Target, the ATP-dependent Clp protease adapter protein ClpS from Verrucomicrobiota: MAVAQLTSPEVVKEESVEDKVKEAFDQLWGVIVWNDPINLMSYVVYVFQRVLKMSKQDATRHMLEVHNKGKSMVAKETKEKAELLVHQLQGFGLQATMEKT

Starting design, a 70-residue minibinder: RRFPNFSRAEEDEVVRKKAANQPEFEALFERDLAAYLAARGGGDDEDDDEEIRRDFAGIAERVFRAFLAR

Predicted complex (target, then binder):
């Protein structure tokens, strides 16, 4: 199979349809929580369990990722659901954003 | 605001004191959090979210004020 489609404007219709399916499939949004030096670790774990409905083990893993790596992607959802989660996390005082994945 | 009863200057001091005393801050907060959750009885109602946020902020404020007084 040739990779000539890397020049893109000569995209055949079949590859164009396949590209649009991939875009629809990849239009989930990642919910990102960022490190904030004032936040207490056990509070963050509690908020993750409550808002994101994850186990304590998963919440702790994400909290440590936030603390050690500066951020963690804690959810991948449709745009509307990601917006709700970001709003809820911000309501608990966490630094949360969303990005297209 | 993370701590609605703290001034900006107090928040800056809390950040500095927390960084210098992190394990002690976390231990005191975890103790007080555990006591709060036990007394609360474990409700999982989304209508309680604002109350829980305010109560946690109050617990954290008390722990931080104890460190500010040192």
């Amino acid at each position: 199979m040739a990779v000539a489609q890397l020049t893109s404007p000569e995209v055949v219709k079949e590859e164009s349809v396949e590209d649009k399916v991939k875009e629809a499939f990849d239009q989930l949004w990642g919910v990102i929580v960022w490190n904030d030096p004032i936040n207490l670790m056990s509070y963050v774990v509690y908020v993750f369990q409550r808002v994101l409905k994850m186990s304590k083990q998963d919440a702790t893993r994400h909290m440590l990722e936030v603390h050690n790596k500066g951020k963690s992607m804690v959810a991948k959802e449709t745009k509307e659901k990601a917006e709700l989660l970001v709003h809820q996390l911000q309501g608990f005082g966490l630094q949360a954003t969303m990005e297209k994945t | 605001r993370r701590f609605p009863n703290f001034s900006r200057a107090e928040e800056d001091e809390v950040v500095r004191k927390k960084a210098a005393n992190q394990p002690e801050f976390e231990a005191l907060f975890e103790r007080d959090l555990a006591a709060y959750l036990a007394a609360r009885g474990g409700g999982d109602d989304e209508d309680d979210d604002e109350e829980i946020r305010r109560d946690f902020a109050g617990i954290a404020e008390r722990v931080f004020r104890a460190f500010l007084a040192r």

The site on ClpS runs from a loop, P37 to L40, into a helix bearing M41, S42, Y43, Y46 and R50, with G91, F92 and G93 alongside. The binder meets it mainly with two helices and an N-terminal loop. All structures here are computed, and every verdict on binding comes from a prediction rather than a measurement. Each candidate is compared with the current lead, initially the starting design.

## Candidate 1

Problem: What does I52K+F56T, making two side chains of binder helix 2 polar, do to the design?

Solution: The pair is predicted to be damaging. In the current lead, binder F56 rests against target Y43 and Y46, while I52 grazes target Y46 and R50. The candidate cannot be placed reliably, so its contacts are unknown. Lost hydrophobic surface or a lysine near target R50 could be responsible.

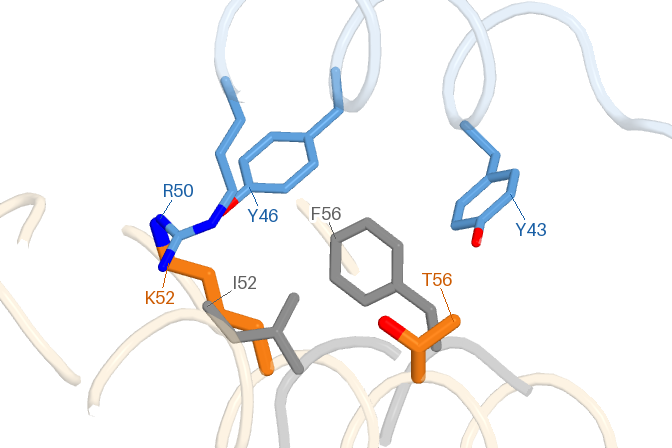
I52K+F56T is overlaid on the earlier pose near target Y43, Y46 and R50, with old side chains gray, new ones orange and target residues blue. These views use one predicted model apiece and draw its polar contacts as dashes; the text goes by what most predictions agree on, which may be fewer bonds.

## Candidate 2

Problem: How does K18I, trading a charge for a branched hydrocarbon in binder helix 1, fare?

Solution: It is predicted to be tolerated, and the current lead stays. The lysine hydrogen-bonds to the backbone of target P37 and lies against L40; isoleucine only brushes target P37, I38 and L40. The lysine's contacts therefore seem dispensable.

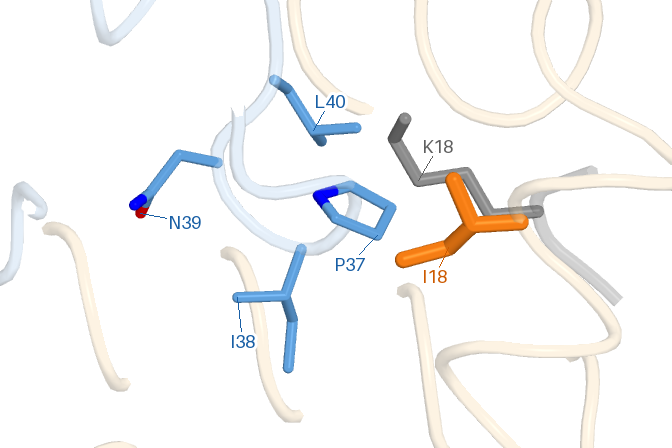
K18I is shown beside target P37, I38, N39 and L40.

## Candidate 3

Problem: What follows when R2Y puts an aromatic ring in the binder's N-terminal loop?

Solution: Predicted binding is about the same, so the edit is not kept. Arginine forms a salt bridge with target D36 and touches I38. Tyrosine loses the bridge, keeps target I38 and adds Y43, perhaps an even exchange.

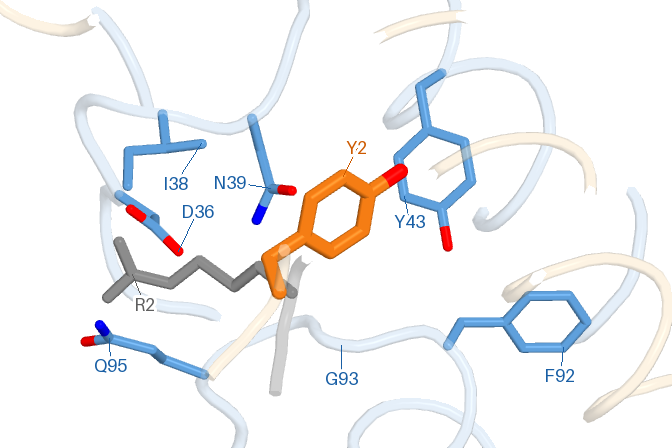
R2Y appears with nearby target residues, including D36, I38 and Y43.

## Candidate 4

Problem: F25M+F56V replaces a phenylalanine in each binder helix. What is the effect?

Solution: This is predicted to be strongly advantageous, and it becomes the current lead. Flexible M25 settles against target L40, which F25 hardly reached, and the smaller V56 still meets target Y43 and Y46. Binder E26 gains a hydrogen bond to target S42, binder L33 moves from target S42 to Y46, and binder I52 engages target R50, although binder D49 leaves target F92. Less bulk may let the helices seat better, but neither edit can take the credit alone.

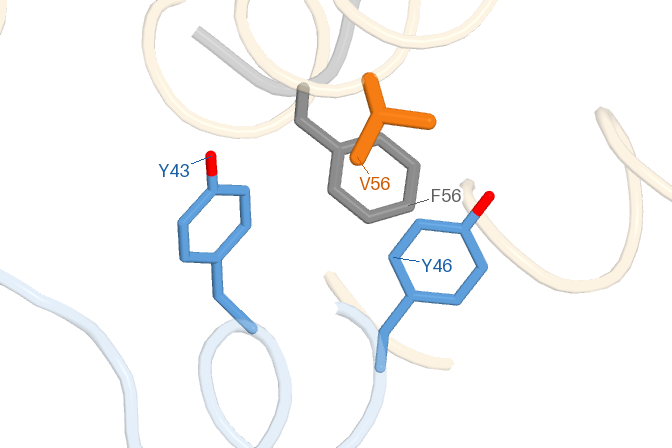
F56V is shown with target Y43 and Y46.

## Candidate 5

Problem: What comes of E26L+A60I, which makes both binder helices more hydrophobic?

Solution: The combination is predicted to be severely damaging. Binder E26 lies against target L40 and M41 and hydrogen-bonds to the backbone of M41 and S42 and to the S42 hydroxyl. A carboxylate suits the exposed amides at the start of a helix. Leucine cannot make these bonds and holds no stable contact; nor does I60, where alanine skimmed target Y43. Losing the glutamate is a plausible cause, though the edits are not separated.

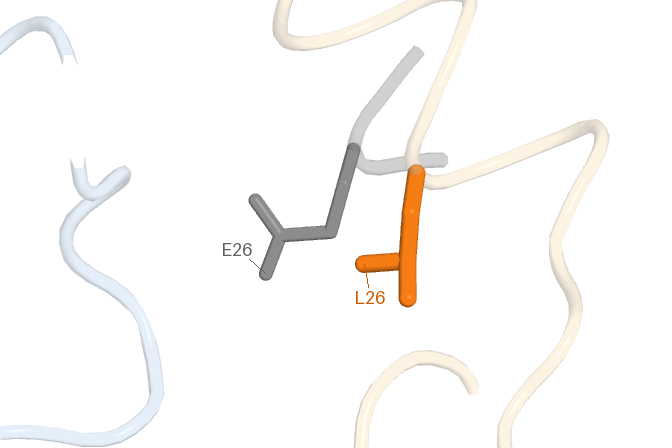
E26L is shown with the old binder overlaid on the new pose and no target residue near enough to draw.

## Candidate 6

Problem: How does the design respond to E26H alone, a polar ring at that helix 1 position?

Solution: It too is predicted to be severely damaging. Histidine bonds to both the backbone and side chain of target S42, but loses the M41 backbone bond and the packing on L40 and M41. Satisfying the serine is apparently not enough; glutamate's reach and charge probably matter.

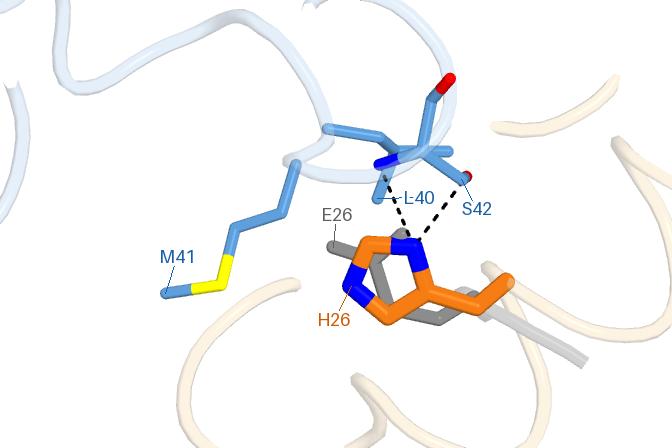
E26H is drawn beside target L40, M41 and S42.

## Candidate 7

Problem: One turn along binder helix 1, what does the shorter, neutral side chain of E30N do?

Solution: The edit is predicted to be damaging. Glutamate leans on target S42, whereas asparagine hydrogen-bonds to it. These contacts do not explain the decline, and an added hydrogen bond is no guarantee of improvement.

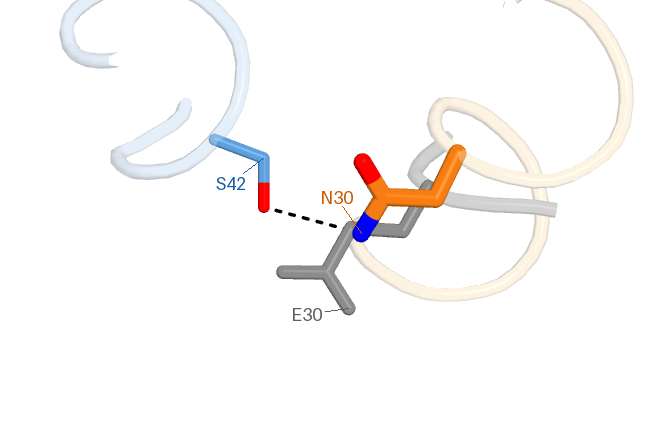
E30N is shown next to target S42.

## Candidate 8

Problem: R2H+A57I changes the binder's N-terminal loop and enlarges a helix 2 side chain. How does it compare?

Solution: Predicted to be strongly advantageous, it takes over as the current lead. R2, by now resting only on target G93, gives way to a histidine that contacts target I38, N39 and G93, with hydrogen bonds to N39 and the G93 backbone. Binder A57 had no lasting contact, while I57 reaches target F92, a natural partner for a hydrocarbon. Either edit, or both, may supply the gain.

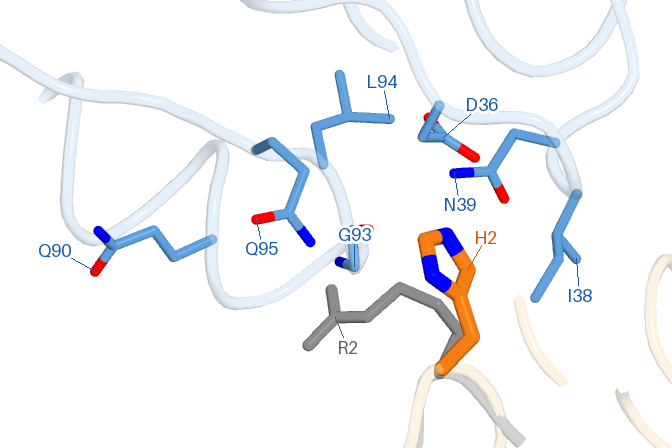
R2H appears among target residues including I38, N39 and G93.

## Candidate 9

Problem: What happens with L33Q+G43D, an amide in binder helix 1 and an acid in the loop between the helices?

Solution: Together they are predicted to be severely damaging. Glutamine lies against target Y46 as leucine did, D43 loses glycine's faint touch on target R50, and binder H2 loses its bond to target N39. A polar amide may cover the tyrosine ring less well, or the loop may need glycine's flexibility.

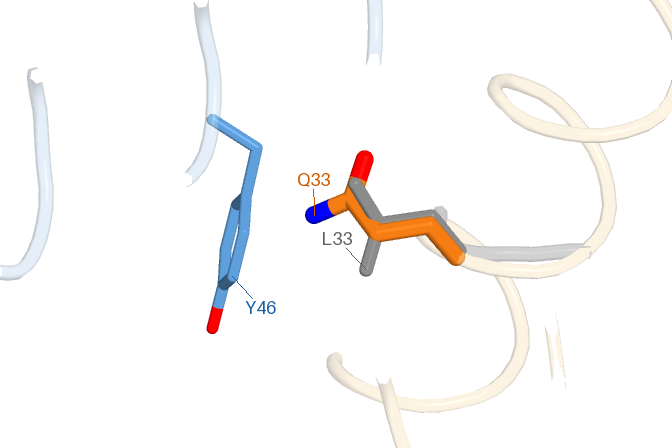
L33Q is drawn with target Y46.

## Candidate 10

Problem: What does A60Q, a longer and polar side chain in binder helix 2, bring?

Solution: It is predicted to be advantageous and joins the current lead. Alanine contacts only target Y43. Glutamine keeps that contact, adds packing on target L40, and hydrogen-bonds to N39 and the L40 backbone. Its amide, both donor and acceptor, seems well matched to the polar groups of this target loop.

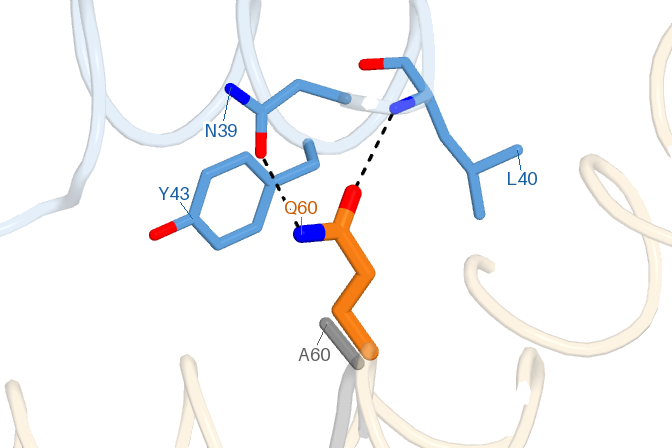
A60Q is shown with target N39, L40 and Y43.

## Candidate 11

Problem: Where does V14S+M25L, with both edits in binder helix 1, rank?

Solution: The pair is predicted to be tolerated, and is not carried forward. Serine sits against target I38, which valine only grazed, and leucine takes over methionine's contact with target L40. Binder H2 gains a bond to target Q95, with no net benefit evident. Either aliphatic side chain appears to serve at position 25.

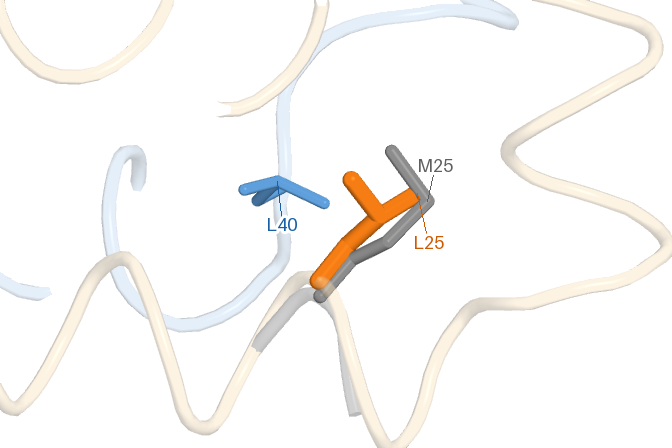
M25L is shown against target L40.

## Candidate 12

Problem: What results when Q60H exchanges the helix 2 amide for an imidazole?

Solution: The exchange is predicted to be damaging. Histidine touches target N39, L40 and Y43 and retains the L40 backbone bond, but lacks the hydrogen bond to N39. The rigid ring may be unable to satisfy both partners.

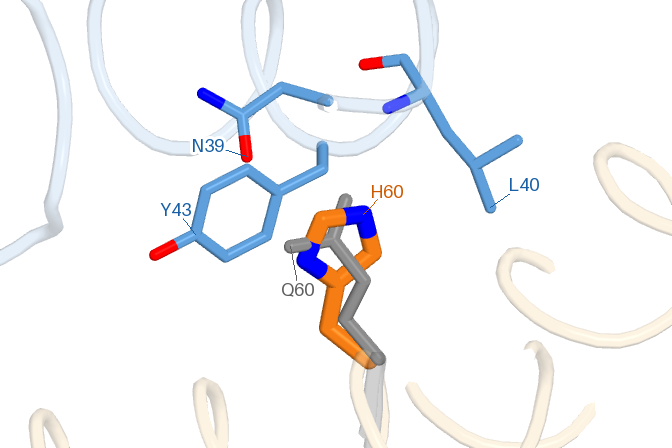
Q60H appears beside target N39, L40 and Y43.

## Candidate 13

Problem: And how does the larger ring of Q60W fare at the same binder position?

Solution: Tryptophan is also predicted to be damaging. It keeps the bond to target N39 and the packing on L40 and Y43, but loses the L40 backbone bond. Binder M25 and F64 also come away from target L40, despite new packing elsewhere. Read with Q60H, this suggests that glutamine's merit is making both bonds at once.

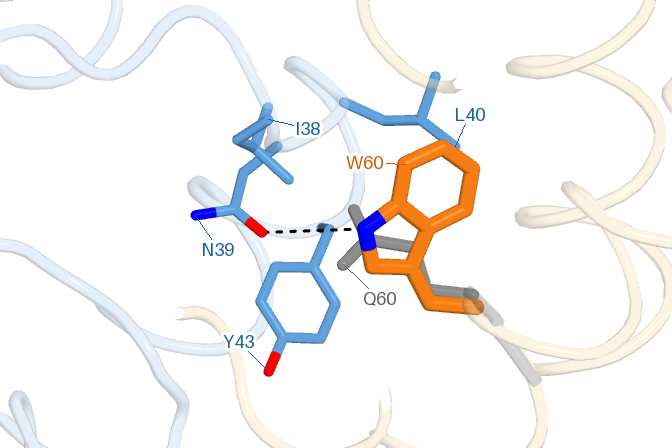
Q60W is drawn with target I38, N39, L40 and Y43.

## Candidate 14

Problem: F29N+I52Q places an amide in each binder helix. What is the outcome?

Solution: The candidate is predicted to be severely damaging. Binder F29 spans target L40, S42 and Y43; asparagine instead meets target L40 and M41, bonding to the M41 backbone. Binder Q52 gives up isoleucine's contact with target R50. The whole binder shifts, and its F3 leaves target I38. One or both hydrophobic residues probably help hold the pose.

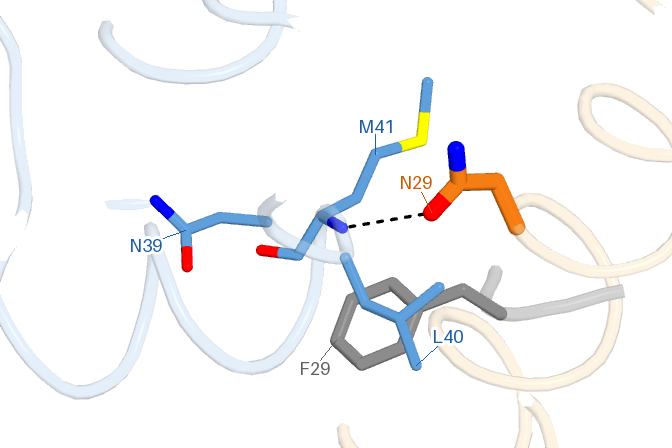
F29N is shown near target N39, L40 and M41, with the old binder overlaid on the new pose.

## Candidate 15

Problem: What of E26N+Q60M, a short amide in binder helix 1 and a thioether in helix 2?

Solution: These edits are predicted to be severely damaging. Like histidine before it, N26 bonds to target S42 but lets go of L40 and M41. Binder M60 lies against target N39, L40 and Y43 without glutamine's hydrogen bonds. Binder Q22 picks up the target M41 backbone, which apparently cannot offset the losses.

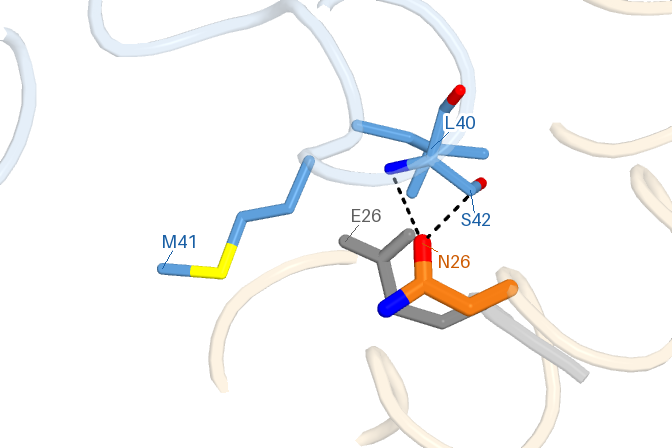
E26N appears with target L40, M41 and S42.

## Candidate 16

Problem: How does E26L+F29M, on neighboring turns of binder helix 1, compare?

Solution: It is predicted to be severely damaging. Leucine loses all of glutamate's hydrogen bonds and merely brushes target L40, while methionine keeps target L40 but not phenylalanine's contacts with S42 and Y43. The binder shifts, and its E30 now bonds to target S42 and the M41 backbone. That spot seems to attract a carboxylate, even at the expense of the wider fit.

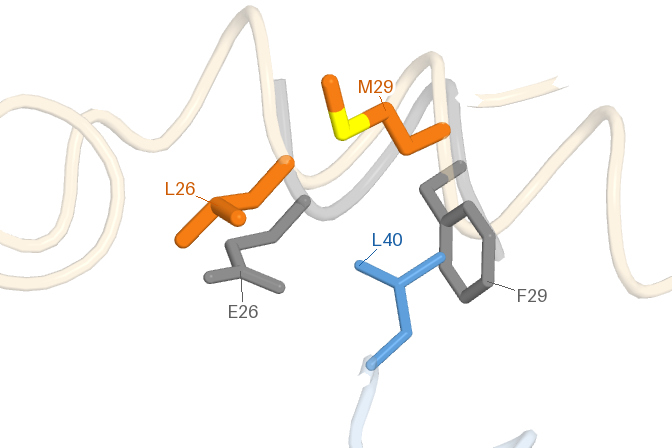
E26L+F29M is shown near target L40, with the old binder overlaid on the new pose.

## Candidate 17

Problem: What does reversing a charge in binder helix 1 with K18E do?

Solution: The reversal is predicted to be tolerated, leaving the current lead in place. Lysine here bonds to the backbone of target P37, I38 and N39 and rests on L40; glutamate simply lies against I38 and L40. As with K18I, those bonds seem to add little, perhaps because water can replace them.

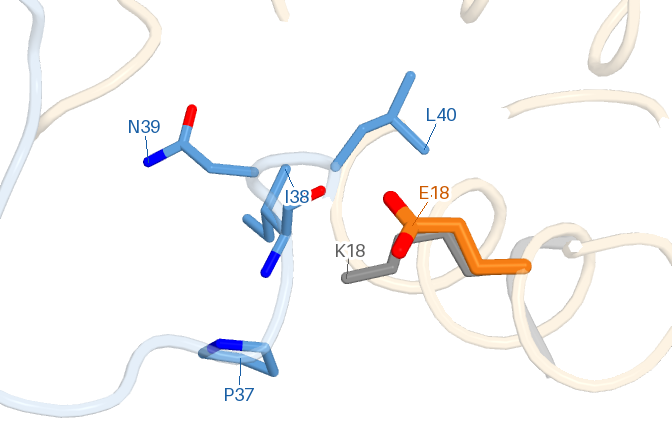
K18E is drawn beside target P37, I38, N39 and L40.

## What ClpS wants from a binder

The best design is candidate 10, which carries R2H+F25M+F56V+A57I+A60Q and is predicted to bind far better than the start.

Its sequence: RHFPNFSRAEEDEVVRKKAANQPEMEALFERDLAAYLAARGGGDDEDDDEEIRRDVIGIQERVFRAFLAR

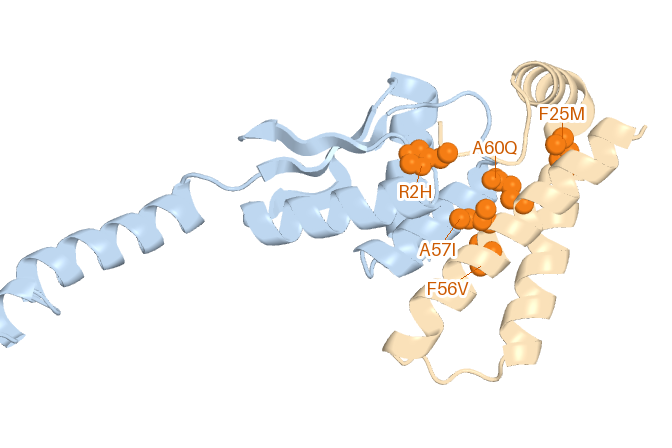
The final complex shows the target in pale blue and the binder in pale orange, with side chains that differ from the start as orange spheres.

The predictions favor two precisely placed polar side chains. Binder E26 engages target M41 and S42 at the start of their helix, and every candidate that replaces it fares far worse. Binder Q60 bridges target N39 and the L40 backbone, outranking alanine, histidine and tryptophan.

Around these, they favor hydrophobic cover: binder M25 and F29 on target L40, binder F29 and V56 on target Y43, binder L33 and V56 on target Y46, binder I52 on target R50, and binder I57 on target F92. These positions change only in paired edits, so their individual worth is less certain. The same holds for binder H2, which is not among the final model's main contacts.

Binder position 18 is permissive, and positions 14 and 25 accept the modest changes tried. The predictions argue against replacing binder E26, swapping E30 for asparagine, putting a ring at position 60 and, judging from paired edits, making positions 29, 33, 52 and 56 polar.